# Reshaping a nanobody around a target phenylalanine

A phenylalanine on one helix of the target, a bacterial nucleotidyltransferase domain-containing protein, meets several side chains of the starting nanobody at once. All structures here are computer models, and the binding outcomes are predicted from them rather than measured.

Target sequence: MIKGISEKEEKIIKNILAKYPYDFYAYGSRVKGDFTRASDLDILLMSDGEILQSDIEKIKNEFNESKVPYRVNISRRDKMEDYFFKLIEADLVKV

Starting nanobody: QVQLVESGGGSVQAGGSLRLSCAASGSTSGLLMAGWFRQAPGKEREGVAALLASDGTTYYANSVKGRFTVSLDNAKNTVYLQMNSLKPEDTALYYCAAFLNIVDSSGRSYEETYWGQGTQVTVSA

Co-folded model of the target and the binder:
Amino acid sequence: MIKGISEKEEKIIKNILAKYPYDFYAYGSRVKGDFTRASDLDILLMSDGEILQSDIEKIKNEFNESKVPYRVNISRRDKMEDYFFKLIEADLVKV
Amino acid sequence: QVQLVESGGGSVQAGGSLRLSCAASGSTSGLLMAGWFRQAPGKEREGVAALLASDGTTYYANSVKGRFTVSLDNAKNTVYLQMNSLKPEDTALYYCAAFLNIVDSSGRSYEETYWGQGTQVTVSA
Repeated sequence: MIKGISEKEEKIIKNILAKYPYDFYAYGSRVKGDFTRASDLDILLMSDGEILQSDIEKIKNEFNESKVPYRVNISRRDKMEDYFFKLIEADLVKV
Repeated sequence: QVQLVESGGGSVQAGGSLRLSCAASGSTSGLLMAGWFRQAPGKEREGVAALLASDGTTYYANSVKGRFTVSLDNAKNTVYLQMNSLKPEDTALYYCAAFLNIVDSSGRSYEETYWGQGTQVTVSA
């Protein structure tokens, strides 16, 4: 469960992410720790196929132009060392 | 572009404590996550603890939960690992690492991990 996200915000987030052929997982304080209303939403992008950096930039821009009031950070699983991933893996929440 | 230097390793008896430091030089703008990793002889490198830069959320391997604490001092650009209640199985070469999002001169961004050289921790029975 992603904390502190309104039903309206969740709908916006899912609509943006659904345009892309990737899997998205939330982590960070909105999943595990103590979040604040101003906390970033941290998202890990996964894919069995090629991940296009241009898609990530488009996603970031769509969030910046949306009514979602906090920053959404997008990180790539394929660039994250397995050692980091194994530490956060159990706390991932599919978006 | 980023250099990481670990310190604080050494030898201690079981039940003891050590504090590892990882000082960063160069630009750490774009830091996503910082963490500690270890490798014992004949074993694969494993994650120990990580700290998410955006909000300070911490993650720990089950084997160290409750005994180790990762923290960040932004003023000193230094990540710490406080290791308490040390056990012989904690003996390893400990590395710090920083996972960054870097924006190049063309405006393209990419993610990259920088590693320190490692500091040895030895825990005697």

Numbering runs sequentially along each chain, without an antibody scheme. The phenylalanine, Phe84, is surrounded by binder Met33, Phe37, Ala50, Ala97 and Phe99. On one side, the nanobody's CDR2 loop meets the target's Tyr27–Lys32 loop and two acidic residues, Asp40 and Asp42. On the other, CDR3 reaches target Ser75, Arg76 and Lys79. Each round is compared with the baseline, the best design so far.

## Round 1: S54H/T113I

Predicted binding is reduced. In CDR2, His54 keeps the serine's hydrogen bond to target Asp42 and packs against both aspartates. In CDR3, Ile113 adds target Phe84 to the threonine's contact with Glu81. Elsewhere, binder Met33, Leu52 and Ser109 each lose a contact, so the larger side chains may disturb the fit, though neither can be singled out. Both changes are dropped.

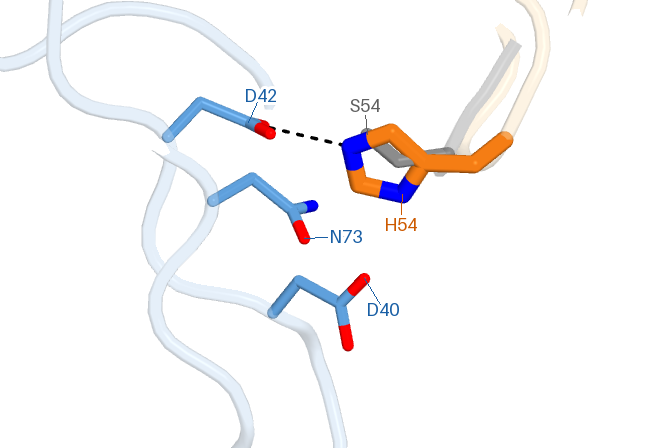
S54H beside target Asp40, Asp42 and Asn73, with the old side chain gray, the new one orange and target residues blue. Throughout, dashed lines are the polar contacts of just the one model drawn; some don't hold up in repeat predictions, and the text doesn't count them.

## Round 2: L52Y

This change is predicted to destabilize the complex strongly. Leu52 in CDR2 packs against target Tyr27 and Asp42. Tyrosine keeps Tyr27 and hydrogen-bonds to the Gly28 backbone but leaves Asp42, while binder Ser54 loses its contacts with both aspartates. The ring is probably too bulky for this space, and leucine stays.

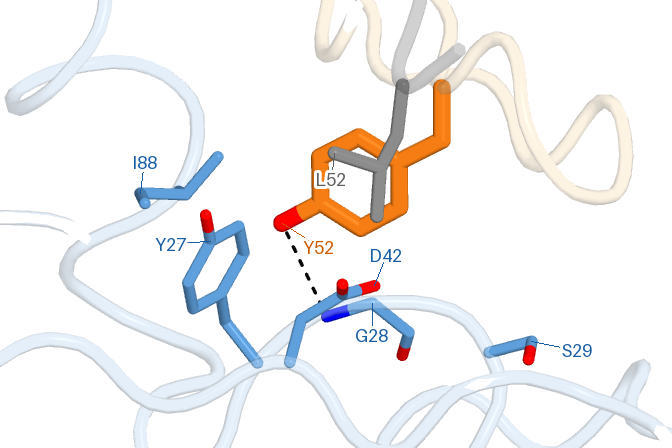
L52Y with target Tyr27, Gly28, Ser29, Asp42 and Ile88.

## Round 3: E111D

The variant scores below the baseline. Glu111 in CDR3 lies along target Ser75, Arg76 and Lys79 and hydrogen-bonds to the Arg76 backbone. Aspartate keeps that bond and the Lys79 contact but loses the other packing. With the charge unchanged, the shorter reach is the likely cause, and the change is discarded.

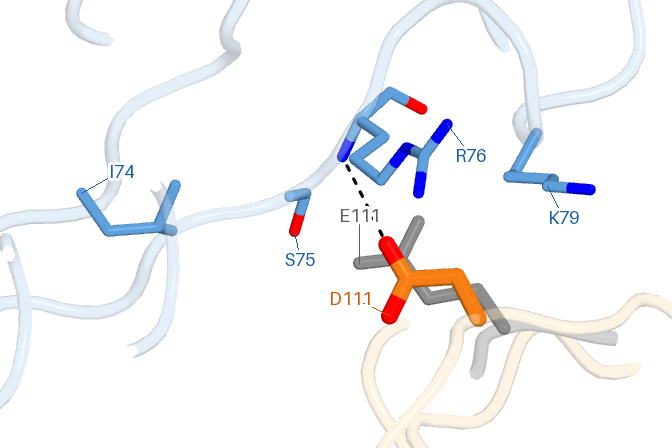
E111D with target Ile74, Ser75, Arg76 and Lys79.

## Round 4: A34P

The predicted effect is negative. Ala34 in CDR1 only grazes target Phe84, and proline makes no consistent contact. Binder Glu111 gains a hydrogen bond, while Ser54 and Ser109 each lose a contact. Proline restricts the backbone and lacks an amide hydrogen, so it may distort the segment carrying Met33. Alanine is retained.

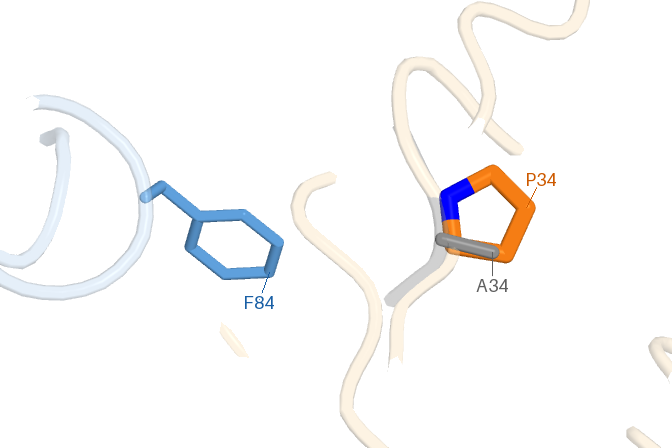
A34P near target Phe84.

## Round 5: S54K/F99D

Predicted binding is sharply reduced. Lys54 forms salt bridges with target Asp40 and Asp42. In CDR3, however, Phe99 had packed against target Lys79, Met80 and Phe84, and aspartate merely brushes the last of these. Binder Met33 and Ala97 also lose hydrophobic contacts. Exchanging a ring for a charge in this cluster plausibly outweighs the salt bridges, although lysine is not tested alone. Neither change is kept.

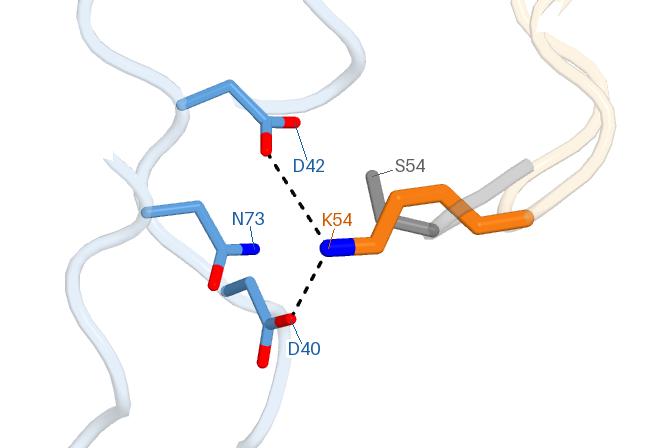
S54K with target Asp40, Asp42 and Asn73.

## Round 6: T58D

The change is predicted to be neutral. This CDR2 position hydrogen-bonds to target Lys32 through its own backbone, which aspartate does just as threonine did. The added charge finds no salt bridge, and the baseline stands.

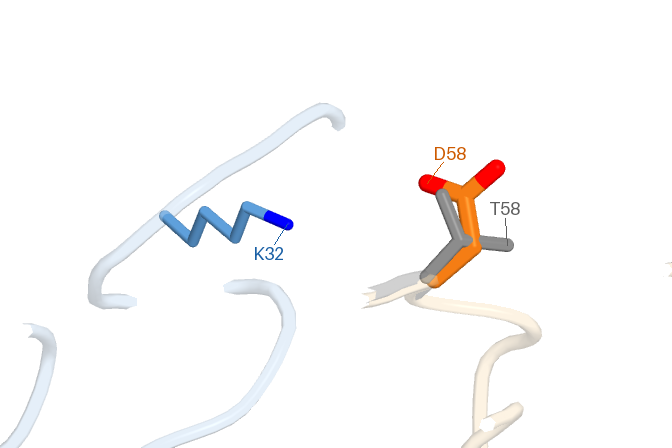
T58D beside target Lys32.

## Round 7: Y59R

Predicted binding is essentially unchanged. Tyr59 in CDR2 hydrogen-bonds to the target's Gly28 backbone and packs against Lys32, Leu87 and Ile88. Arginine trades all of this for contact with Lys86. The pose adjusts, with binder Met33 reaching target Met80 and Leu87 and the Val48 backbone bonding to target Tyr83. These gains may offset the losses, but tyrosine remains in the baseline.

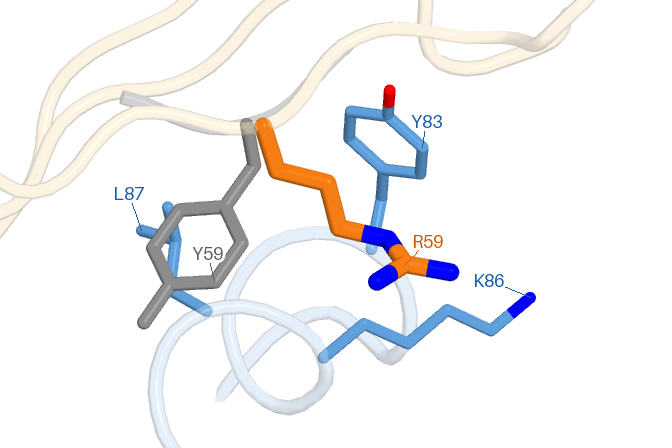
Y59R with target Tyr83, Lys86 and Leu87, the old binder superimposed on the new pose.

## Round 8: M33D

This change is predicted to be severely deleterious. Met33 in CDR1 rests on target Phe84 and Ile88, whereas the aspartate variant has no reliably modeled binding position. A carboxylate is costly to strip of water and would probably find little compensation on this nonpolar surface. Methionine stays.

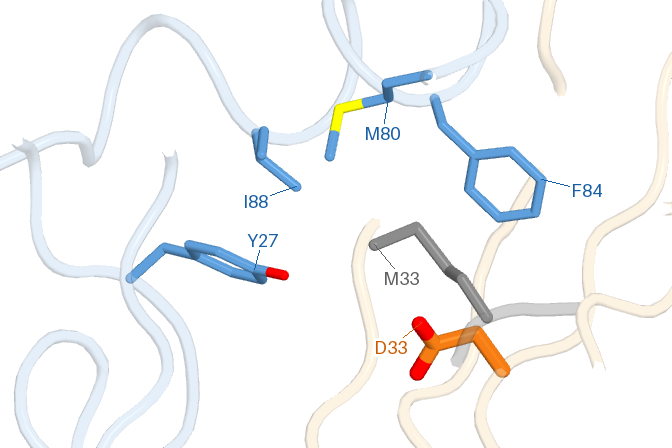
M33D with target Tyr27, Met80, Phe84 and Ile88.

## Round 9: D55G

Predicted binding is improved. Asp55 in CDR2 hydrogen-bonds to the side chain and backbone of target Ser29, but it also places a negative charge near target Asp42. Glycine makes no lasting contact, and binder Ser54 now hydrogen-bonds to Asp40. Relief of the repulsion seems to be worth more than the lost bonds, and glycine's flexibility may also help the loop. D55G enters the baseline.

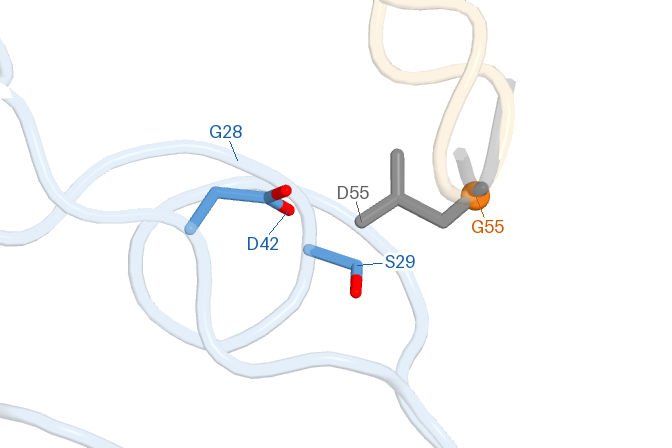
D55G with target Gly28, Ser29 and Asp42.

## Round 10: L32Y

The variant scores far below the baseline. Leu32 in CDR1 lightly touches target Ser75, while tyrosine finds no stable partner. Binder Phe99 and Thr113 gain contacts with target Glu81, but Phe37 leaves target Phe84, and Leu52 and Ser54 lose contacts with Asp42. The ring may be shifting the surrounding loops, and it is not adopted.

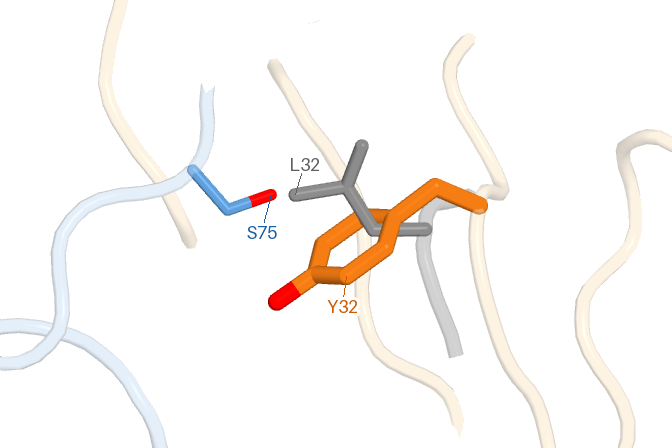
L32Y near target Ser75.

## Round 11: Y110N/E111Q

Together, these CDR3 changes are predicted to stabilize the complex. Tyr110 had no steady partner, whereas asparagine lightly touches target Gln53, Arg76 and Lys79. Gln111 preserves the glutamate's packing and its bond to the Arg76 backbone, and adds a bond to the Ile74 backbone. An amide can donate as well as accept hydrogen bonds, which may suit this strand. The credit cannot be divided, and both changes carry forward.

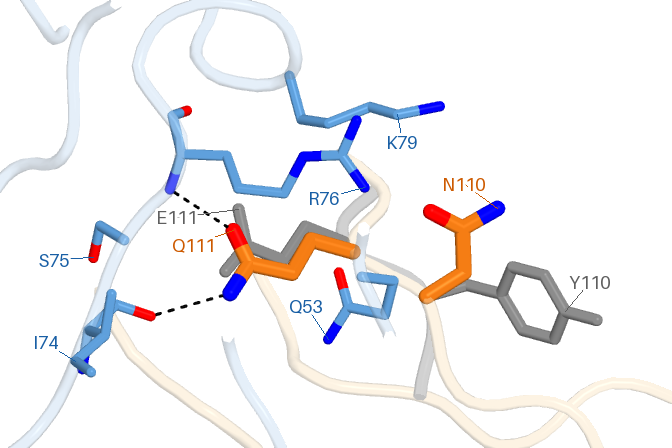
Y110N/E111Q with target Gln53, Ile74, Ser75, Arg76 and Lys79.

## Round 12: Q111L

The predicted effect is strongly negative. Leucine still packs against target Ser75, Arg76 and Lys79 but cannot make either of the glutamine's hydrogen bonds to the target backbone, and gains elsewhere do not compensate. Covering these polar groups without bonding to them is probably the cost. Glutamine stays.

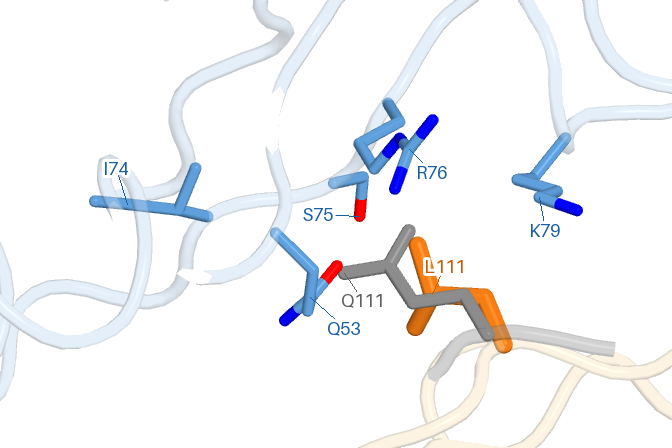
Q111L with target Gln53, Ile74, Ser75, Arg76 and Lys79.

## Round 13: N101D/Q111R

The pair scores well below the baseline, a large predicted loss. Asp101 in CDR3 gives up the asparagine's faint contacts with target Lys60 and Ile74. Arg111 loses both backbone hydrogen bonds and packs only against target Lys79. A long, positive side chain seems poorly matched to a patch containing Arg76 and Lys79, though Asp101 may share the blame. Both are discarded.

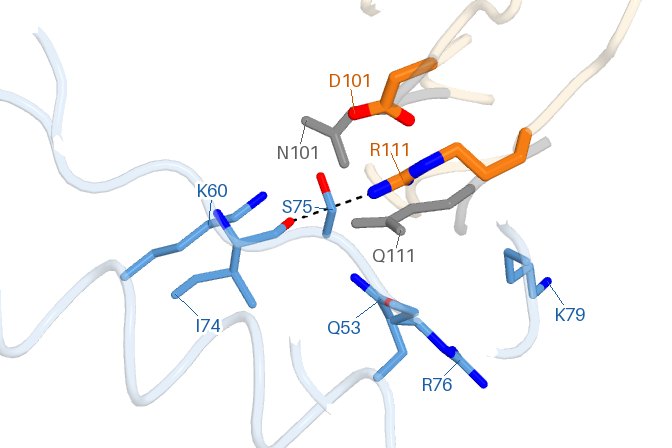
N101D/Q111R with target Gln53, Lys60, Ile74, Ser75, Arg76 and Lys79.

## Round 14: L32I/Q111E

This combination is predicted to be roughly neutral. Ile32, like leucine, touches the target only lightly, now at Tyr27 and Ser75. Glu111 loses the bond to target Ile74 but keeps the Arg76 bond and its packing, while binder Met33 and Phe37 gain hydrophobic contacts. Either the changes offset each other or the Ile74 bond matters little, so glutamine alone cannot be credited for round 11. The baseline is kept.

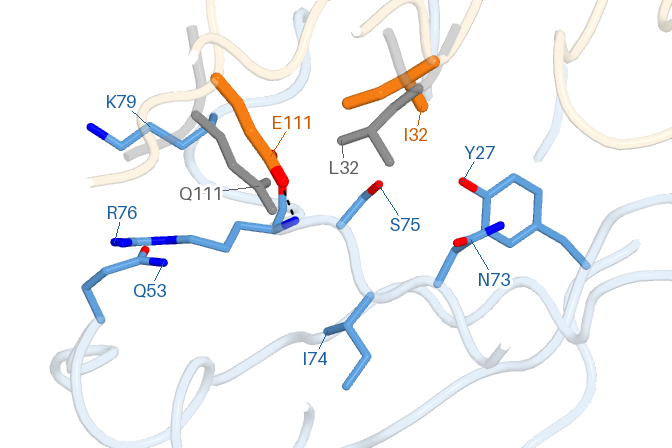
L32I/Q111E with target Tyr27, Gln53, Asn73, Ile74, Ser75, Arg76 and Lys79.

## Round 15: G35A

Predicted binding is reduced. Gly35 in CDR1 just reaches target Phe84, and alanine's methyl group packs against it. Binder Phe37 and Thr113 also gain contact with that ring, while Ala50 loses it. The contacts do not readily explain the decline, though the methyl may crowd the pocket. Glycine is retained.

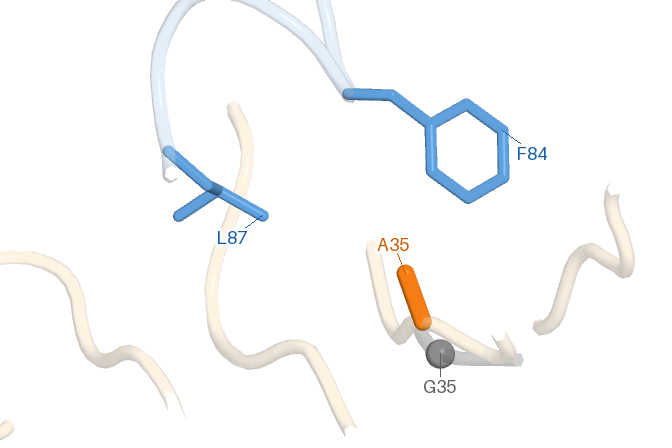
G35A with target Phe84 and Leu87.

## Round 16: Y59F/N110Q

These changes are predicted to be deleterious. Phe59 keeps the tyrosine's packing on target Lys32, Leu87, Ile88 and Asp91 but, lacking a hydroxyl, loses the bond to Gly28. Gln110 brushes only Gln53, leaving Arg76 and Lys79. Either loss could matter, although round 7 suggests that the Gly28 bond is dispensable when the pose adjusts. Neither change is adopted.

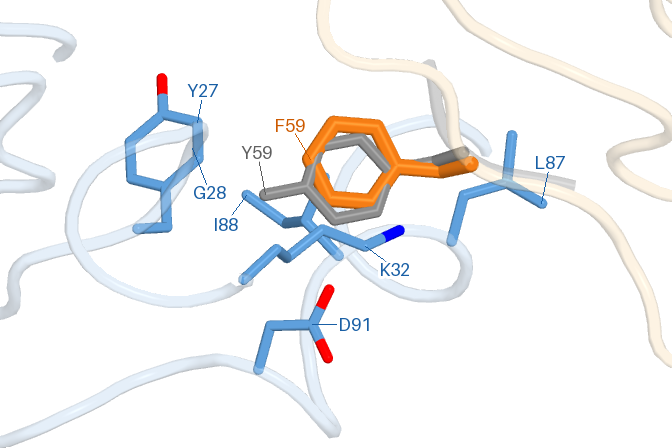
Y59F with target Tyr27, Gly28, Lys32, Leu87, Ile88 and Asp91.

## Round 17: N101H

The variant scores below the baseline. Asn101 grazes target Lys60 and Ile74, and histidine grazes Gln53 and Lys60. Such weak contacts leave the result unexplained, especially as binder Phe37 and Trp115 gain packing. Asparagine stays.

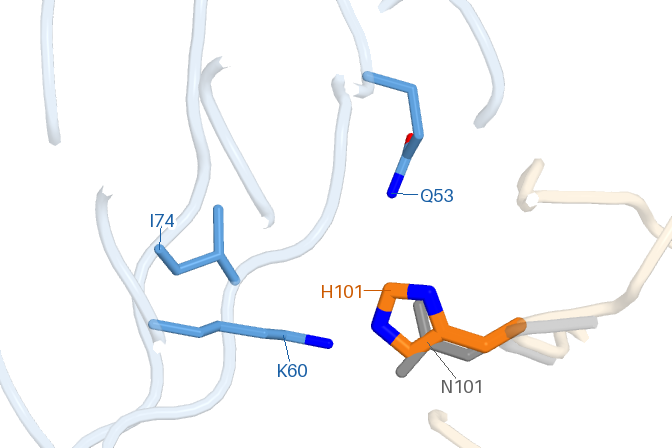
N101H with target Gln53, Lys60 and Ile74.

## Round 18: L52V

The change is predicted to be beneficial. Valine keeps the leucine's packing on target Tyr27 with one carbon fewer. Binder Leu32 now packs against target Ser75, Met33 regains Ile88, and Ser54 hydrogen-bonds to Asp40. A smaller side chain may let the surfaces settle together, consistent with the penalty for tyrosine in round 2. L52V is kept.

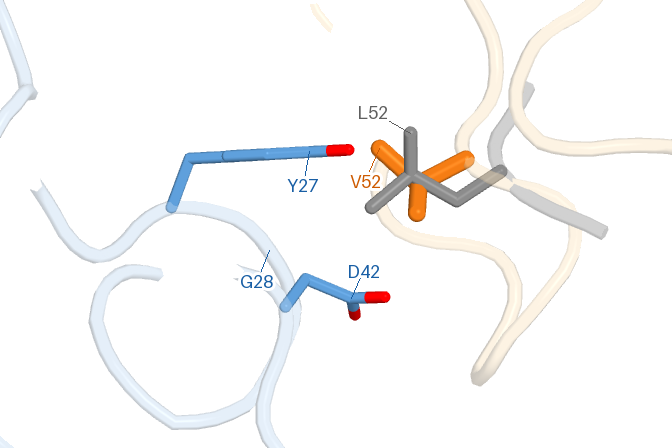
L52V with target Tyr27, Gly28 and Asp42.

## The resulting design

The best design carries L52V/D55G/Y110N/E111Q. Its predicted binding is much improved over the start, and its interface is modeled with confidence.

Final nanobody: QVQLVESGGGSVQAGGSLRLSCAASGSTSGLLMAGWFRQAPGKEREGVAALVASGGTTYYANSVKGRFTVSLDNAKNTVYLQMNSLKPEDTALYYCAAFLNIVDSSGRSNQETYWGQGTQVTVSA

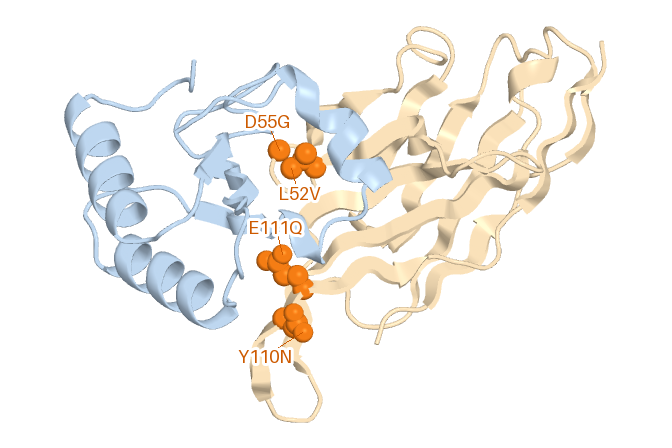
The final complex, with the target pale blue, the binder pale orange and side chains that differ from the start as orange spheres.

## What this target wants from a binder

The predictions favor a hydrophobic cradle for target Phe84, built from binder Met33, Ala50, Ala97 and Phe99, with Phe37 against neighboring target Tyr83. Glycine is preferred to alanine at binder position 35. Acidic residues are best kept out of this cluster, most clearly at position 33.

In CDR2, the models prefer a small aliphatic residue at 52 against target Tyr27, and glycine over aspartate at 55, near target Asp42. Ser54 bonds to target Asp40, and larger replacements, tested only in pairs, bring no gain. Tyr59 links the target's loop and helix, although arginine scores similarly, and position 58 tolerates aspartate.

In CDR3, position 111 appears to need a polar side chain of glutamine or glutamate length that lies along target Ser75, Arg76 and Lys79 and bonds to the backbone. Aspartate, leucine and probably arginine fit less well. Beside it, Asn110 hydrogen-bonds to target Lys79 in the final model. The predictions also disfavor tyrosine at binder positions 32 and 52, proline at 34 and histidine at 101. Overall, they reward close fit and freedom from charge repulsion more than added bulk or extra contacts.